# Antibody Fv variants against human FDXACB1

The target is human ferredoxin-fold anticodon-binding domain-containing protein 1 (FDXACB1).

Target sequence: LYPPCYVHDVSFWIDQKKGFDELEFHTVARAVSQDTIISIQFLSRFQHPKTQQVSLCYRLTYQTCDKALTQQQVASMQSQFRKEIQQHLYVIPR

Starting Fv, numbered sequentially along its heavy (H:) and light (L:) chains: VH: QVQLVQSGAEVKKPGATVKISCKVSGYTFDNYQMHWVQQAPGKGLEWMGRVDPEDGETKYDPKFQGRVTITADTSTDTAYMELSSLRSEDTAVYYCARDYYPDDSYMKYFDYWGQGTLVTVSS VL: DIVMTQSPDSLAVSLGERATINCKSSQSVLFHPDNKNYLAWYQQKPGQPPKLLIYYASTRESGVPDRFSGSGSGTDFTLTISSLQAEDVAVYYCQQYHAHPTFGQGTKLEQL

Computed backbone of the complex, before any changes:
Amino acid sequence: LYPPCYVHDVSFWIDQKKGFDELEFHTVARAVSQDTIISIQFLSRFQHPKTQQVSLCYRLTYQTCDKALTQQQVASMQSQFRKEIQQHLYVIPR
Amino acid sequence: QVQLVQSGAEVKKPGATVKISCKVSGYTFDNYQMHWVQQAPGKGLEWMGRVDPEDGETKYDPKFQGRVTITADTSTDTAYMELSSLRSEDTAVYYCARDYYPDDSYMKYFDYWGQGTLVTVSS
Amino acid sequence: DIVMTQSPDSLAVSLGERATINCKSSQSVLFHPDNKNYLAWYQQKPGQPPKLLIYYASTRESGVPDRFSGSGSGTDFTLTISSLQAEDVAVYYCQQYHAHPTFGQGTKLEQL
């Protein structure tokens, strides 16, 4: 039996003047999830045609090999991750 | 014409503090981050940190954290770098450098540099 | 930190010949949202500040002669001077800006 795999997308507006540090994004994901996030995939970039604001979307895959994750545990990690990136990466979650 | 003009060379003793200025002209100071780079004699370039003049926010390289203070004064269009507890290995040329600010930049390279300021730390 | 390693440390090239400088990063400098390599090259002559030559790995800055070209992707990058001129004698640095900036140790280019 393989443990369940959970997929959550995160999208957010970036601050183009401050920049977006993709490596720090990965570091925050690993720290918040205690390495439960096994994959981070860039999905899309959107630039709003009127405001010129840019948003990015990434797909996070949660899985462990040694105990089953619950949907509630993953939802909590995802919520914390959204808070952490807002605090550290100059982003506004959507 | 974009210009970054730094203050003149300084000679300091170990343990002292130096404060270098970088006055800008030819662009809107508040719109670009200002970075500081150290180059020791015969050595490469090392990033020290930066300030966003619009809100005063700073980031520093851990090597310099606790000894460096980078500030900006938007009323005079001048950035400052202050380095305390000077050591002989701080003998170097210090550059201010403007990051590039196009509408799609996410992280920055440096398109304009100051002329450099030599700081000599000797007893 | 992303460590940038240049090779060689110094290089001597005859006028009119090709010069090649390599730069390797410890991690990819490809920024996925715009699919660009966040790598710059600088030229520094004695007593002068660095001068930007190339950004996004291969885009020449305005006013830079077309004999300068950049190539590579991911972790491996190259600056090429197709036909060396006397004024190209300088130290060359690569720099990544995918994360907080780090520079290579420099490559001194000399005339044979």

All structures and binding effects described here are computed predictions, and none has been measured.

## CDR-L3 and CDR-H1

L:H98N is strongly disfavored by the calculation relative to the starting design. L:His98, in CDR-L3, hydrogen-bonds to target Glu22 and rests against target Leu23. With asparagine there, the complex cannot be modelled reliably. A small polar amide may be a poor neighbor for leucine, but there are no new contacts to confirm this.

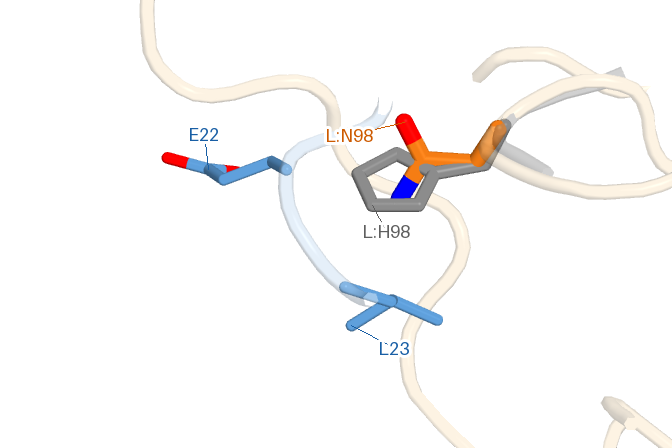
L:H98N is shown near target Glu22 and Leu23, with the old side chain gray, the new one orange and target residues blue. These views use one predicted model apiece and draw its polar contacts as dashes; the text follows the consensus of the predictions, so the two can differ.

H:N31S leaves predicted binding about the same and is not retained. Asparagine and serine at this CDR-H1 position both only graze target Lys17. Elsewhere, H:Gln33, H:Asp52 and L:Gln27 gain packing against target Lys17, Lys18 and Leu23, respectively, while L:His98 loses its hydrogen bond and packing.

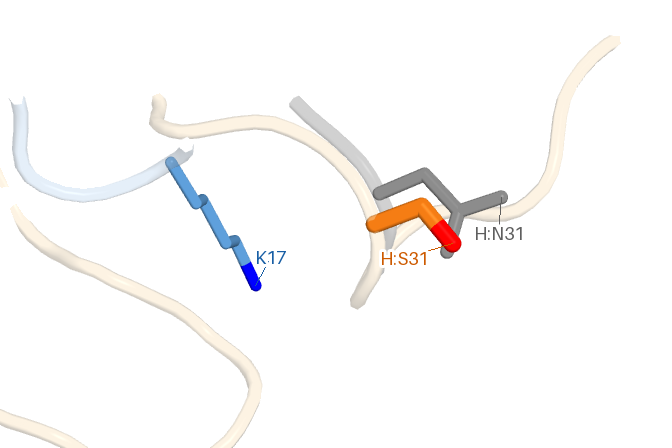
H:N31S is shown beside target Lys17.

H:N31E is predicted to strengthen binding, and this candidate becomes the working design. Glutamate makes as little contact with target Lys17 as asparagine does, so direct contacts do not explain the gain. Longer-range attraction between the added negative charge and target Lys17 and Lys18 is a plausible cause.

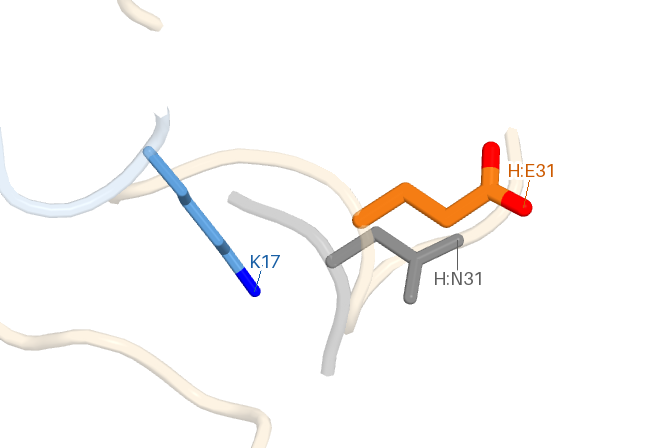
H:N31E is shown beside target Lys17.

## The light chain around target Glu22

L:H98L is level with the working design by the score and is set aside. Leucine keeps the packing against target Leu23 but cannot form histidine's hydrogen bond to target Glu22. CDR-H3 contacts also shift, with H:Tyr106 and H:Lys108 gaining hydrogen bonds to the target backbone at Phe20 and Lys17. The histidine's bond therefore appears replaceable.

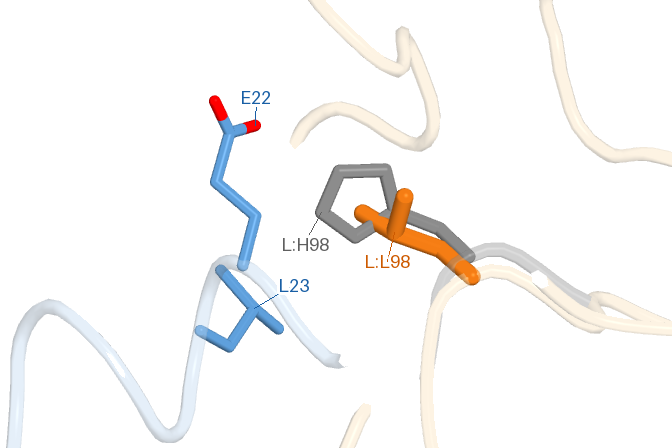
L:H98L is shown with target Glu22 and Leu23.

The calculation is indifferent to L:H98A, so the working design stands. Alanine gives up both histidine interactions and only brushes target Asp21 and Glu22. The heavy chain may compensate: H:Arg50 gains a hydrogen bond to target Tyr90, while H:Tyr106 and H:Met107 make new contacts with target Phe20.

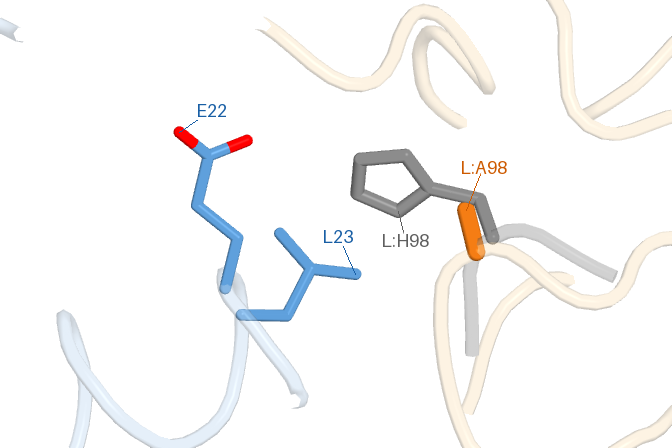
L:H98A is shown with target Glu22 and Leu23.

L:F31K is predicted to weaken binding greatly and is dropped. In CDR-L1, the ring of L:Phe31 lies against target Phe20 and Glu22, whereas the lysine candidate has no dependable binding geometry. Although lysine could in principle pair with the glutamate, this site seems to need the broad nonpolar face of the ring.

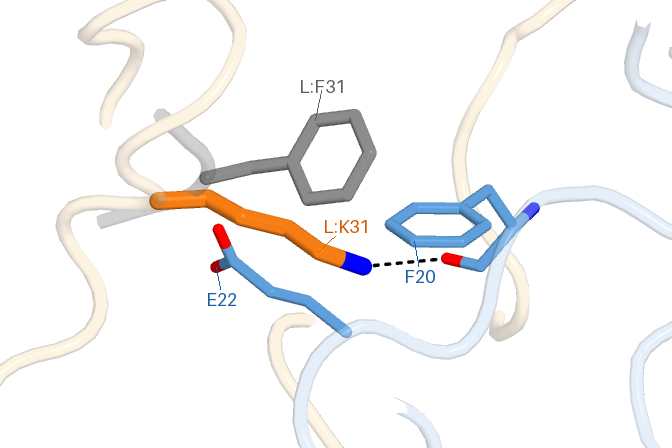
L:F31K is shown with target Phe20 and Glu22.

The calculation favors L:H98V, which joins H:N31E in the working design. Valine loses the histidine's interactions and only skims target Asp21 and Glu22, while neighboring L:Ala99 now packs against target Leu23. Its compact, branched side chain may position the loop better than histidine, leucine or alanine does. The contrast with similarly sized asparagine suggests that polarity also matters.

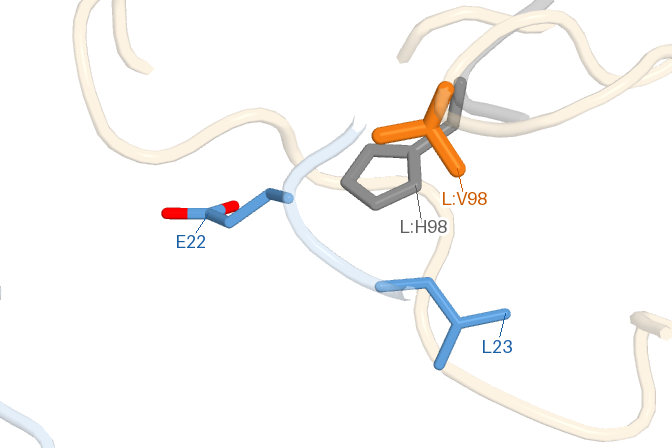
L:H98V is shown with target Glu22 and Leu23.

## CDR-L1 and the heavy-chain aspartates

H:D52Q + L:H32V is far inferior by the score and is not carried forward. In the working design, H:Asp52 of CDR-H2 forms salt bridges with target Lys17 and Lys18. L:His32 hydrogen-bonds to target Glu22 through both backbone and side chain, and packs against it and target Phe42. The mutations remove a negative charge and a hydrogen-bonding ring, and no reliable complex emerges. Their separate effects cannot be distinguished.

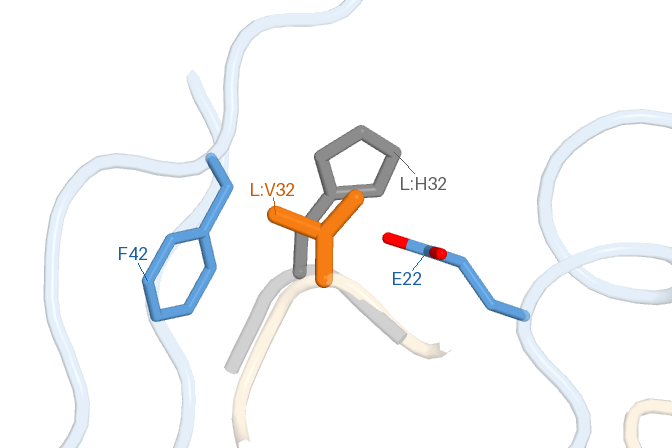
L:H32V is shown with target Glu22 and Phe42.

With L:P33K, binding is predicted to weaken sharply, and proline stays. L:Pro33 sits against a hydrophobic patch formed by target Phe42 and Leu56, but the lysine candidate cannot be placed with confidence. A flexible, charged side chain probably suits this patch poorly, and losing proline may also loosen CDR-L1.

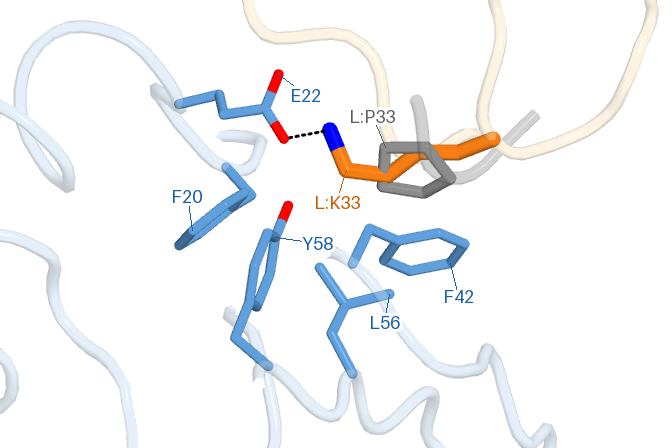
L:P33K is shown among target Phe20, Glu22, Phe42, Leu56 and Tyr58.

H:D104Q + L:P33I is heavily disfavored by the calculation and is discarded. Beforehand, H:Asp104 of CDR-H3 is in marginal contact with target Arg45, and L:Pro33 covers the hydrophobic patch. Afterward, the binding arrangement is uncertain. Isoleucine is still nonpolar, so the cause may be the loss of proline's shape, of the negative charge near the arginine, or of both.

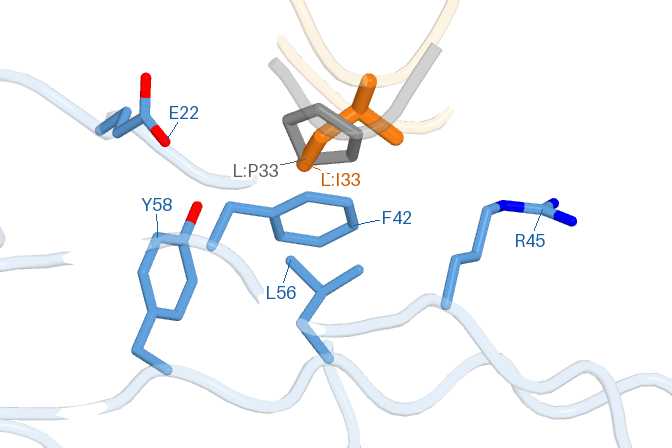
L:P33I is shown among target Glu22, Phe42, Arg45, Leu56 and Tyr58.

## CDR-H3 and the surrounding loops

H:M107W + H:K108R + L:A99G is predicted to strengthen binding greatly, and all three mutations enter the working design. H:Met107 has no persistent target contact, whereas tryptophan, with its indole NH, hydrogen-bonds to target Asp21. H:Lys108 only grazes target Lys18 at this stage, but arginine, which offers more donors, bonds to the backbone of target Lys17 and Lys18. Glycine at L:99 gives up most of alanine's contact with target Leu23.

Nearby, H:Asp104 gains packing against target Ile14 and a backbone hydrogen bond with target Phe20, while H:Tyr106 trades packing on Ile14 for Phe20. H:Gln33 loses its bond to target Lys17, and L:Ile2 leaves target Leu23. A better-seated CDR-H3 plausibly accounts for the gain, although no single mutation can be credited.

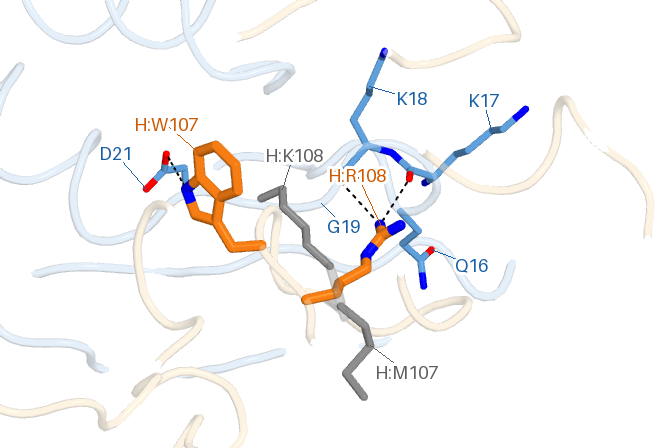
H:K108R and H:M107W are shown with target Gln16, Lys17, Lys18, Gly19 and Asp21.

By the score, H:E57M + H:Y106I + L:P33V is far inferior, and the working design is kept. Methionine at H:57 touches target Lys18 and Tyr90 but lacks glutamate's salt bridge and hydrogen bond to them. Isoleucine at H:106 still meets target Gly19 and Phe20, yet loses tyrosine's packing against Asp21 and Tyr90 and its backbone bond with Phe20. Valine at L:33 retains the hydrophobic patch and also reaches target Arg45. H:Asp104 loses its Ile14 and Phe20 contacts, and H:Trp107 its bond to Asp21. These losses point toward the heavy chain, but no mutation is isolated.

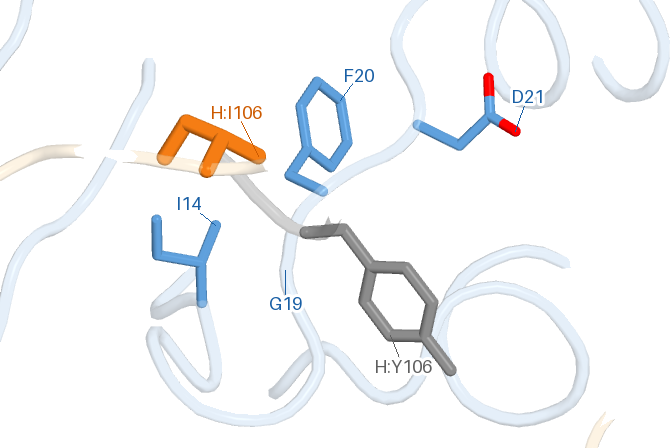
H:Y106I is shown with target Ile14, Gly19, Phe20 and Asp21, with the old binder overlaid on the new pose.

H:E54Y makes no clear difference to predicted binding and is not adopted. Tyrosine preserves this CDR-H2 position's packing against target Lys17 but forfeits the salt bridge. H:Tyr101 gains a bond to the backbone of target Lys18, and H:Glu57 loses its packing against target Tyr90. With other acidic residues nearby, this particular charge appears dispensable.

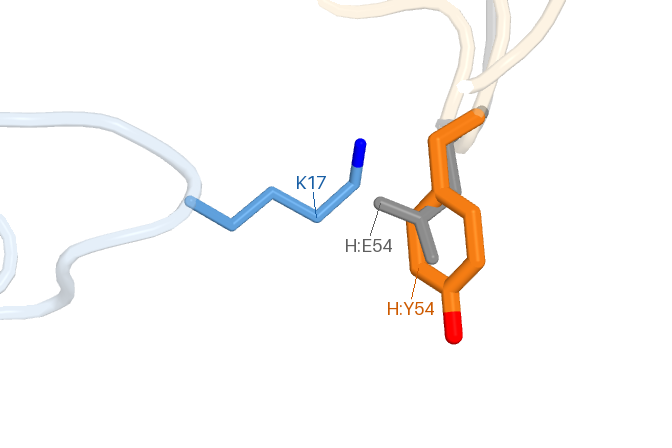
H:E54Y is shown beside target Lys17.

The calculation disfavors L:G99L, so glycine remains. Leucine packs against target Leu23, which glycine scarcely reaches, and H:Asp103 and H:Asp104 gain contacts with target Gln16. However, H:Asp30 loses its backbone hydrogen bond to target Lys17, and H:Glu57 its packing against target Tyr90. The added bulk may shift the Fv at the expense of those interactions.

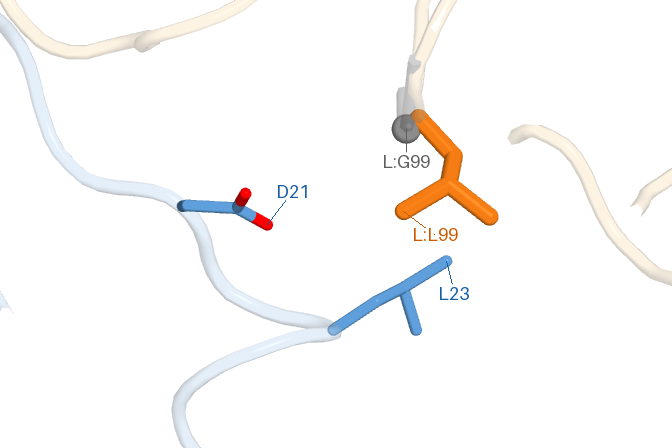
L:G99L is shown with target Asp21 and Leu23.

## The complete interface

The best design carries H:N31E + H:M107W + H:K108R + L:H98V + L:A99G. It is far superior to the start by the score, and its interface is predicted with confidence.

Final sequence: VH: QVQLVQSGAEVKKPGATVKISCKVSGYTFDEYQMHWVQQAPGKGLEWMGRVDPEDGETKYDPKFQGRVTITADTSTDTAYMELSSLRSEDTAVYYCARDYYPDDSYWRYFDYWGQGTLVTVSS VL: DIVMTQSPDSLAVSLGERATINCKSSQSVLFHPDNKNYLAWYQQKPGQPPKLLIYYASTRESGVPDRFSGSGSGTDFTLTISSLQAEDVAVYYCQQYVGHPTFGQGTKLEQL

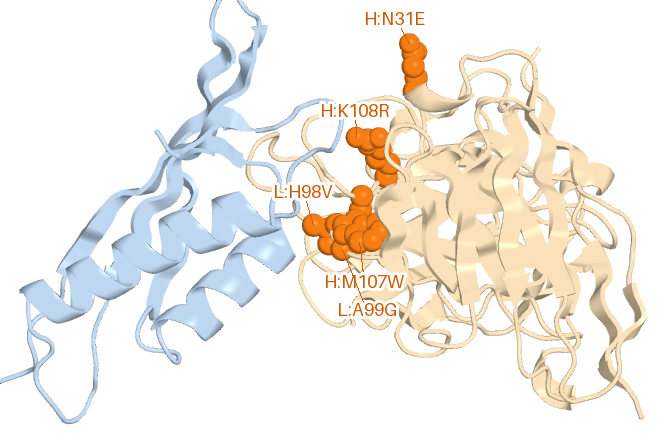
The final complex is shown with the target pale blue, the binder pale orange and side chains that differ from the start as orange spheres.

The predictions favor an acidic heavy-chain surface facing target Lys17 and Lys18. H:Asp52, H:Asp55 and H:Glu57 form salt bridges to Lys18, glutamate is preferred at H:31, and H:54 tolerates tyrosine. In CDR-H3, they favor a combination that follows the target from Lys17 to Asp21: hydrogen-bond donors at H:Trp107 and H:Arg108, an aromatic ring at H:Tyr106, and H:Asp104, which also pairs with target Arg45.

On the light chain, the predictions favor keeping the rings of L:Phe31, L:His32 and L:Pro33 against target Phe20, Glu22, Phe42 and Leu56, with valine at L:98 and a small residue at L:99. They argue against lysine at L:31 or L:33, asparagine at L:98 and leucine at L:99. Replacing H:Asp52, H:Glu57, H:Asp104, H:Tyr106 or L:His32 also looks risky, although that evidence comes only from combined mutations.